# Designing a minibinder for a BolA-like protein

The target is a eukaryotic BolA-like protein.

Target sequence: MGVVEAAVRAKLTAAFAPEHLEVINESSNHCVPKGSETHFKVVVVSHQFAGLPPLERHRQVNAVLADELEGSAGPPVHALSIVAKTPEQWAKSNAVSPSPPCMGRTATVNR

Starting binder, the first working design: DDEYFNEMVDYLSKQPKDVQMQILIQLASVMVNQLKSDREWRRFRRLINRVARRLLKSYSRRDRRRIKRWMRRKMRRLRRQHRRQMRKLRRQQ

All structures and binding outcomes here are computed predictions, with no measurements behind them.

## Trial 1

Problem: Binder Gln26, in helix 2, hydrogen-bonds to target Ser81 and rests against Pro100. Is Q26L likely to make the binder stickier?

Solution: No, likely less sticky. No reliable binding pose emerges. Leucine's side chain cannot hydrogen-bond, so losing the link to Ser81 is a plausible cause.

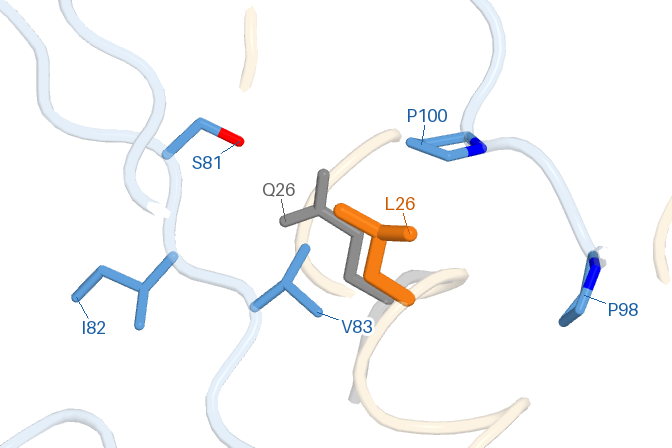
Q26L overlaid on the earlier pose, with the old side chain gray, the new one orange, and target residues including Ser81 and Pro100 blue. Here and below, any dashes link polar atoms that lie close in one sampled model; only those that persist from model to model count as bonds in the text.

## Trial 2

Problem: Binder loop residue Asp18 hydrogen-bonds to target His30, and Val30 in helix 2 contacts target Pro54. Statement: D18Q with V30F would impair recognition. True?

Solution: True, recognition is predicted to suffer. The binder's placement becomes uncertain. Phenylalanine may be too bulky here, but either mutation could be responsible.

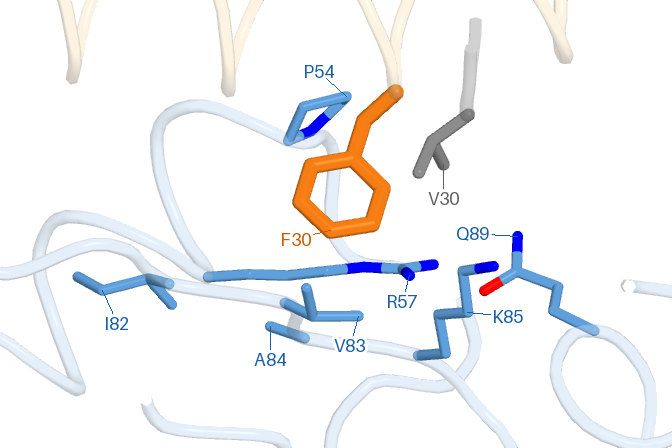
V30F beside target Pro54, Val83 and Lys85.

## Trial 3

Problem: Binder Met31, in helix 2, only grazes target Pro54. Any binding penalty from M31R?

Solution: Yes, a predicted penalty. The variant has no dependable pose, and methionine's faint contact does little to explain why.

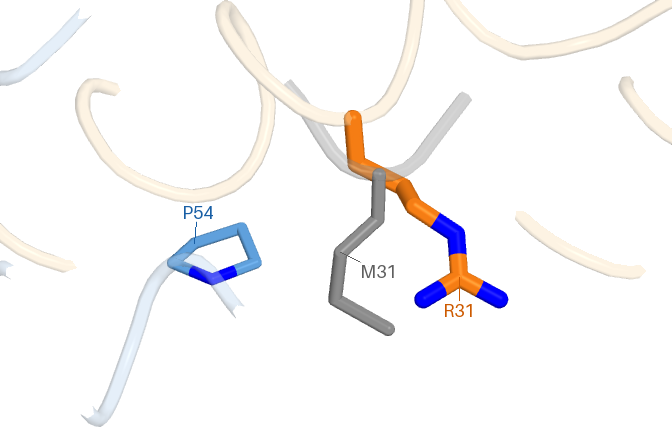
M31R beside target Pro54.

## Trial 4

Problem: In the binder's loop, Asp18 hydrogen-bonds to target His30 and Val19 leans on target Ala79. Are D18L and V19S together likely to make the binder stickier?

Solution: No, likely less sticky. The new contacts cannot be assigned with confidence. The pair removes both a hydrogen-bonding group and a nonpolar surface, and either loss might matter.

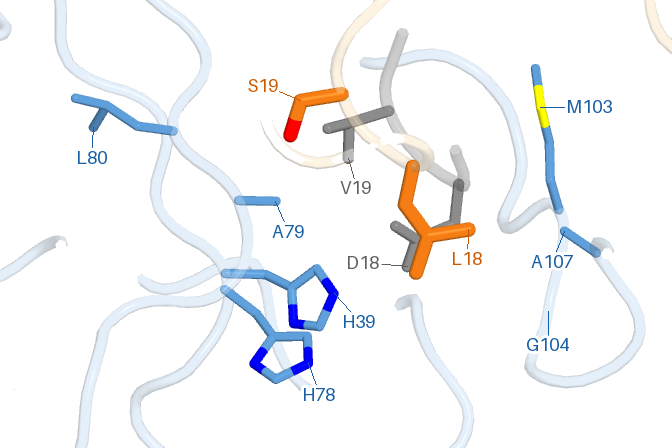
D18L and V19S near target His39, His78 and Ala79.

## Trial 5

Problem: Binder Tyr11, in helix 1, lies against target Leu55 and His58 and hydrogen-bonds to His58 and Asn62. Binder Leu27, in helix 2, covers target Pro54, Leu55 and His58. Statement: Y11L with L27S would impair recognition. True?

Solution: Not true; predicted recognition stays about steady. In a different pose, Leu11 meets target Leu55, Arg59 and Asn62, while Ser27 touches Leu55 and hydrogen-bonds to its backbone. These contacts may offset those lost. Neither mutation is kept.

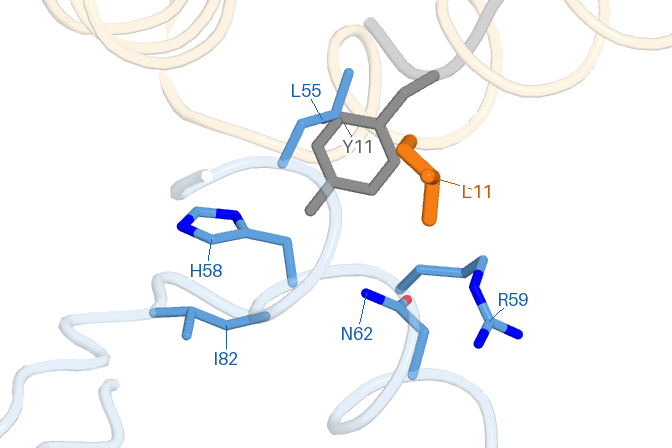
Y11L among target Leu55, His58, Arg59 and Asn62.

## Trial 6

Problem: Binder Val19 contacts target Ala79, and Trp70 in helix 4 sits against target Pro101. Any binding penalty from V19S with W70F?

Solution: Yes, a penalty is expected. No convincing pose is found. Both mutations reduce nonpolar surface, which may loosen packing, but their effects cannot be separated.

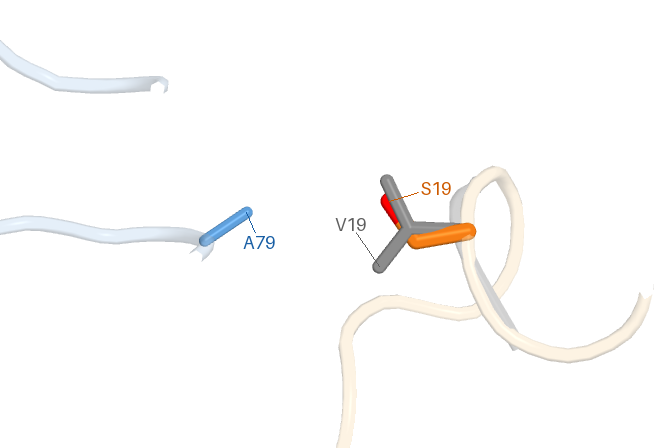
V19S near target Ala79, with the variant overlaid on the earlier pose.

## Trial 7

Problem: Binder Ile23, in helix 2, brushes target His58 and Leu80. Is I23Y likely to make the binder stickier?

Solution: No, likely less sticky. The binder cannot be placed reliably. Tyrosine's ring may be too large for the space beside the target's helix and strand.

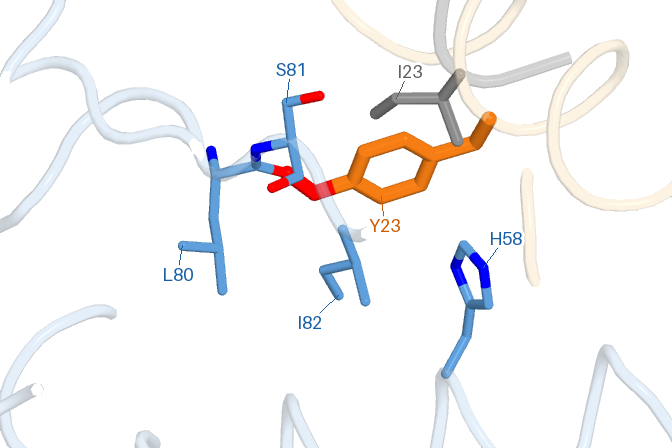
I23Y beside target His58, Leu80 and Ile82.

## Trial 8

Problem: Binder Leu27 nestles against Pro54, Leu55 and His58 on the target's helix. Statement: L27I would impair recognition. True?

Solution: True, modelled recognition is impaired, and the pose is left in doubt. Isoleucine branches closer to the backbone and may fit poorly. Leucine is not indispensable, though: serine is tolerated alongside Y11L in another pose.

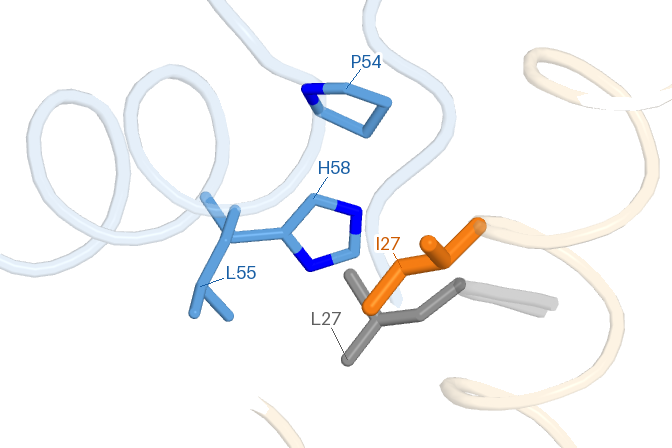
L27I beside target Pro54, Leu55 and His58.

## Trial 9

Problem: Binder Ile23 makes only glancing contact with target His58 and Leu80. Any binding penalty from I23N?

Solution: None; it's a large predicted bonus. Asn23 rests on His58 and hydrogen-bonds to the backbone of target Leu80 and Ile82. Its compact amide can both donate and accept hydrogen bonds, which probably suits this strand better than isoleucine or bulky tyrosine.

The pose shifts: binder Gln26 gains contact with target Ile82 and Val83, binder Val30 reaches target Lys85, and binder Lys74 leaves target Pro101. I23N enters the working design.

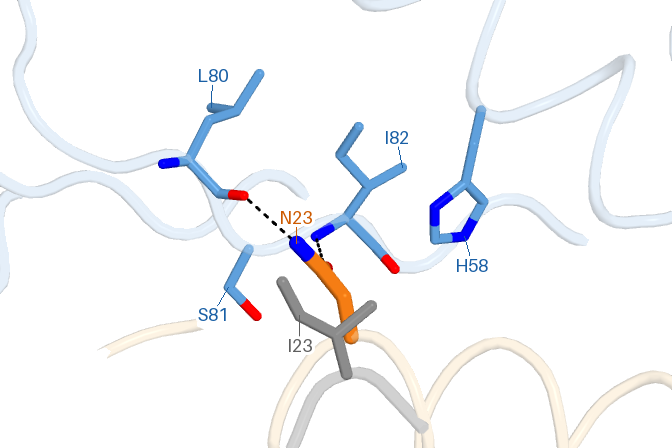
I23N beside target His58, Leu80 and Ile82.

## Trial 10

Problem: Binder Gln34, in helix 2, scarcely reaches target Gln89. Is Q34S likely to make the binder stickier?

Solution: No, likely about unchanged. Ser34 makes no lasting target contact, and there was probably little to lose. The working design keeps Gln34.

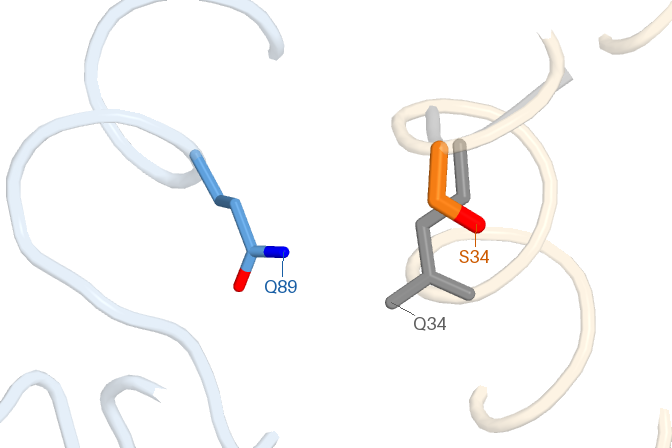
Q34S near target Gln89.

## Trial 11

Problem: Binder Tyr4, in helix 1, leans on target Leu55, while binder Arg77, in helix 4, has no consistent partner on the target. Statement: Y4V with R77Q would impair recognition. True?

Solution: True, recognition is expected to weaken. Neither new residue holds a target contact, and binder Arg84 parts from target Val96. Valine may be too short to reach Leu55, though R77Q could also contribute.

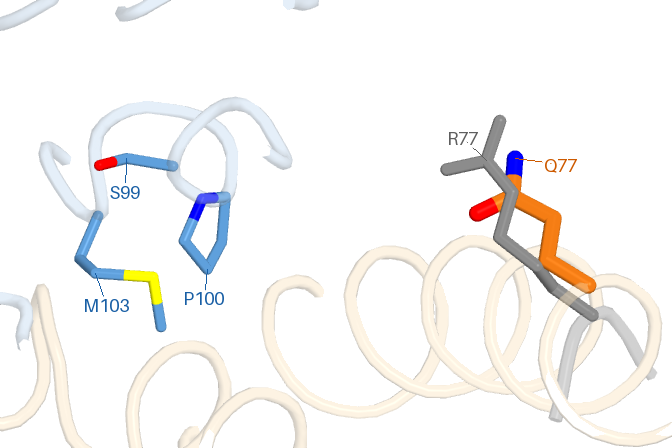
R77Q with target Ser99, Pro100 and Met103.

## Trial 12

Problem: Binder Gln34 skims target Gln89, and binder Lys74, in helix 4, now lacks a stable target contact. Any binding penalty from Q34D with K74E?

Solution: None; it's a computed bonus. Asp34 still only skims Gln89, but Glu74 hydrogen-bonds to target Ser97. Binder Gln22 gains a hydrogen bond to target Ser99 and packing against Ser99 and Pro100, while binder Arg84 loses target Val96.

A carboxylate readily accepts a bond from a serine, so a better hold on this target loop may explain the gain, though neither mutation is tested alone. Both join the working design.

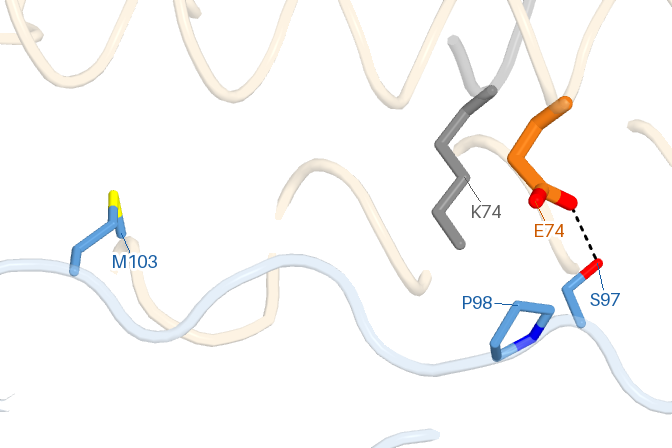
K74E near target Ser97 and Pro98.

## Trial 13

Problem: Binder Tyr11 contacts target Leu55 and hydrogen-bonds to His58 and Asn62. Binder Gln22, in helix 2, hydrogen-bonds to target Ser81 and Ser99 and touches Pro100. Is Y11F with Q22N likely to make the binder stickier?

Solution: No, likely less sticky. Phe11 lies against target Leu55, His58 and Arg59 without tyrosine's hydrogen bonds. The shorter Asn22 keeps Ser81 and Pro100 but loses Ser99. Missing polar contacts at either position could explain the decline.

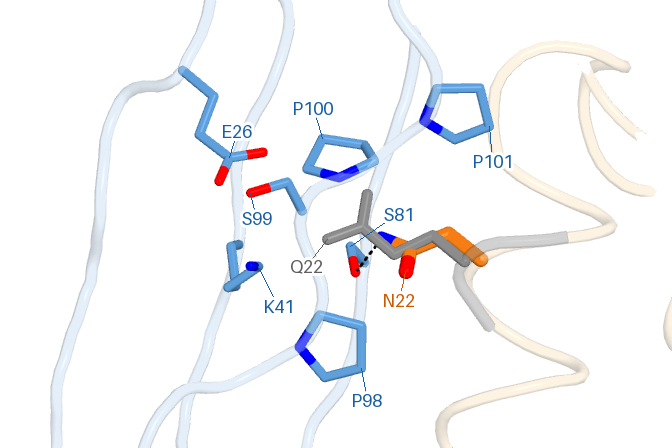
Q22N among target Ser81, Ser99 and Pro100.

## Trial 14

Problem: Binder Val30 contacts target Pro54 and Lys85. Binder Trp70 hydrogen-bonds to the backbone of target Pro98 and lies along Ser99, Pro100 and Pro101. Statement: V30H with W70M would impair recognition. True?

Solution: True, and the predicted impairment is large. In a shifted pose, binder His30 touches target Pro54 and Val83 and hydrogen-bonds to His58 and the Ile82 backbone. Met70 contacts only target Met103. Binder Asp18 and Gln22 lose hydrogen bonds to target His39 and Ser99, respectively. Losing tryptophan's broad ring may release the proline-rich loop, and histidine may also displace the binder.

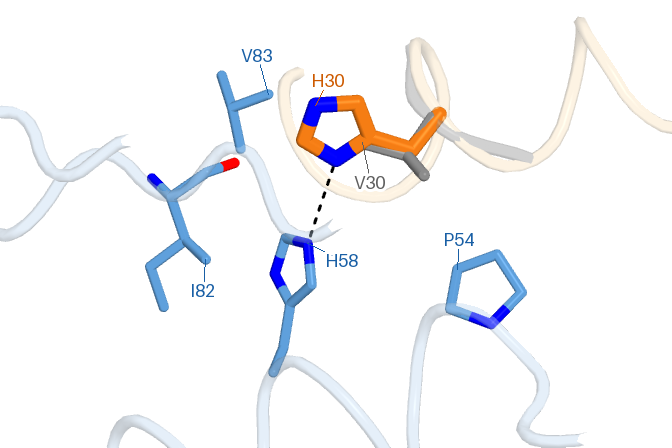
V30H near target Pro54, His58 and Ile82, with the old binder overlaid on the new pose.

## Trial 15

Problem: In binder helix 4, Asp63 touches target Met103, and Trp70 spans target Pro98 to Pro101. Any binding penalty from D63E with W70R?

Solution: Yes, a predicted penalty. Neither replacement keeps a steady hold on the target. The pose shifts, and binder Gln22 loses its hydrogen bonds to target Ser81 and Ser99, although binder Arg84 regains target Val96. Flexible, charged arginine is probably a poor substitute for an aromatic face against prolines, but D63E may share the cost.

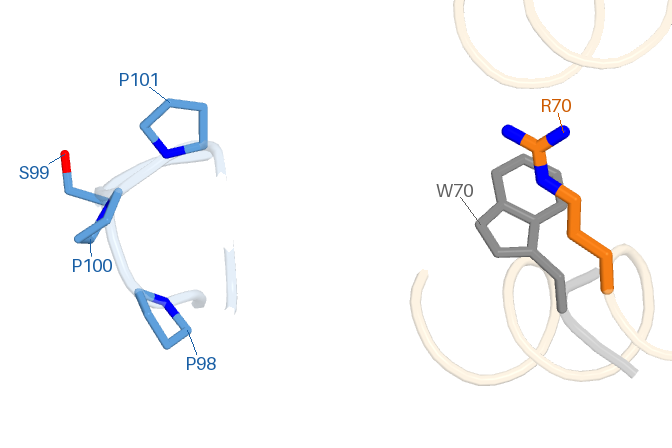
W70R beside target Pro98, Ser99, Pro100 and Pro101.

## Trial 16

Problem: Binder loop residue Lys17 grazes target Met103. Binder Asn23 contacts target His58 and hydrogen-bonds to the Leu80 and Ile82 backbone. Is K17L with N23P likely to make the binder stickier?

Solution: No, likely far less sticky. Leu17 reaches target Val109, but Pro23 merely brushes His58. Binder Gln22 loses target Ser99, and binder Gln26 loses target Val83. Proline cannot reproduce the amide's bonds and may distort helix 2, making it the likelier cause, though it is not tested alone.

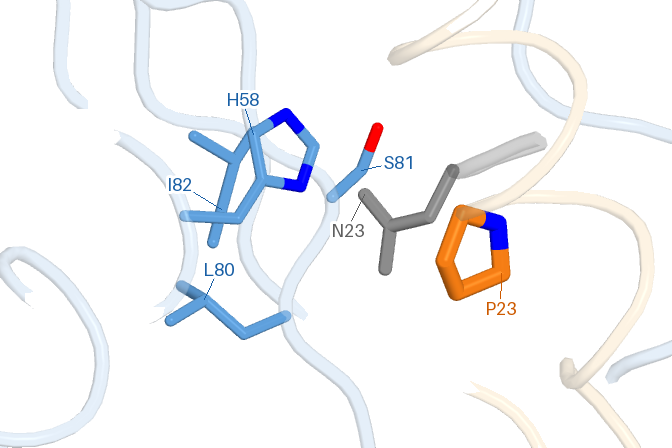
N23P beside target His58, Leu80 and Ile82.

## Trial 17

Problem: In binder helix 2, Gln26 rests on target Ile82 and Val83, while Asn33 hardly touches target Gln89. Statement: Q26N with N33L would impair recognition. True?

Solution: Not true; recognition is predicted to improve. Asn26 retains that packing and hydrogen-bonds to target Ser81 and the Ile82 backbone. Leu33 lies against target Gln89 and Lys92, and its backbone hydrogen-bonds to Lys92. Binder Val19 and Ile67 gain contact with target Ser81 and Pro100, respectively.

The shorter amide may align better with the strand, while leucine may cover the nonpolar stems of its partners. Their individual contributions are unknown. Both enter the working design.

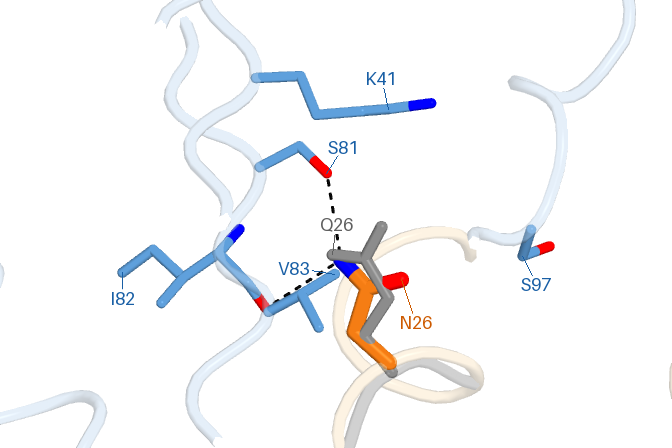
Q26N beside target Ser81, Ile82 and Val83.

## What this target wants

The best design carries I23N, Q26N, N33L, Q34D and K74E, and is predicted to bind far better than the start.

Final sequence: DDEYFNEMVDYLSKQPKDVQMQNLINLASVMVLDLKSDREWRRFRRLINRVARRLLKSYSRRDRRRIKRWMRREMRRLRRQHRRQMRKLRRQQ

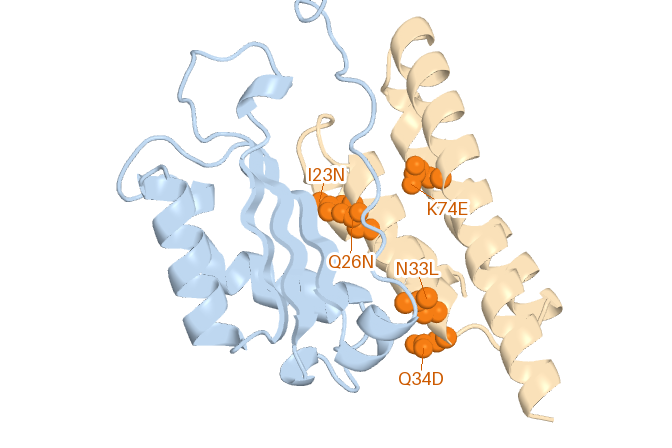
The final complex, with the target pale blue, the binder pale orange, and side chains that differ from the start as orange spheres.

Along the target strand from Leu80 to Val83, the predictions favor small amides that hydrogen-bond to the backbone. Binder Asn23 has the clearest support, with Asn26 beside it.

Against the target helix bearing Pro54, Leu55 and His58, they favor nonpolar and aromatic packing from binder Tyr4, Tyr11, Leu27 and Val30, with Tyr11 also supplying hydrogen bonds. Along the target's proline-rich loop, they favor the broad ring of binder Trp70, accompanied by polar Gln22 and Glu74. Binder Asp18 and Asp34 add hydrogen bonds, and Val19 and Leu33 add packing. Much of this evidence comes from paired mutations.

The predictions disfavor tyrosine at binder position 23, leucine at 26, isoleucine at 27 and arginine at 31. Paired trials also caution against proline at 23, rings at 30, serine at 19, and replacing Asp18 or Trp70.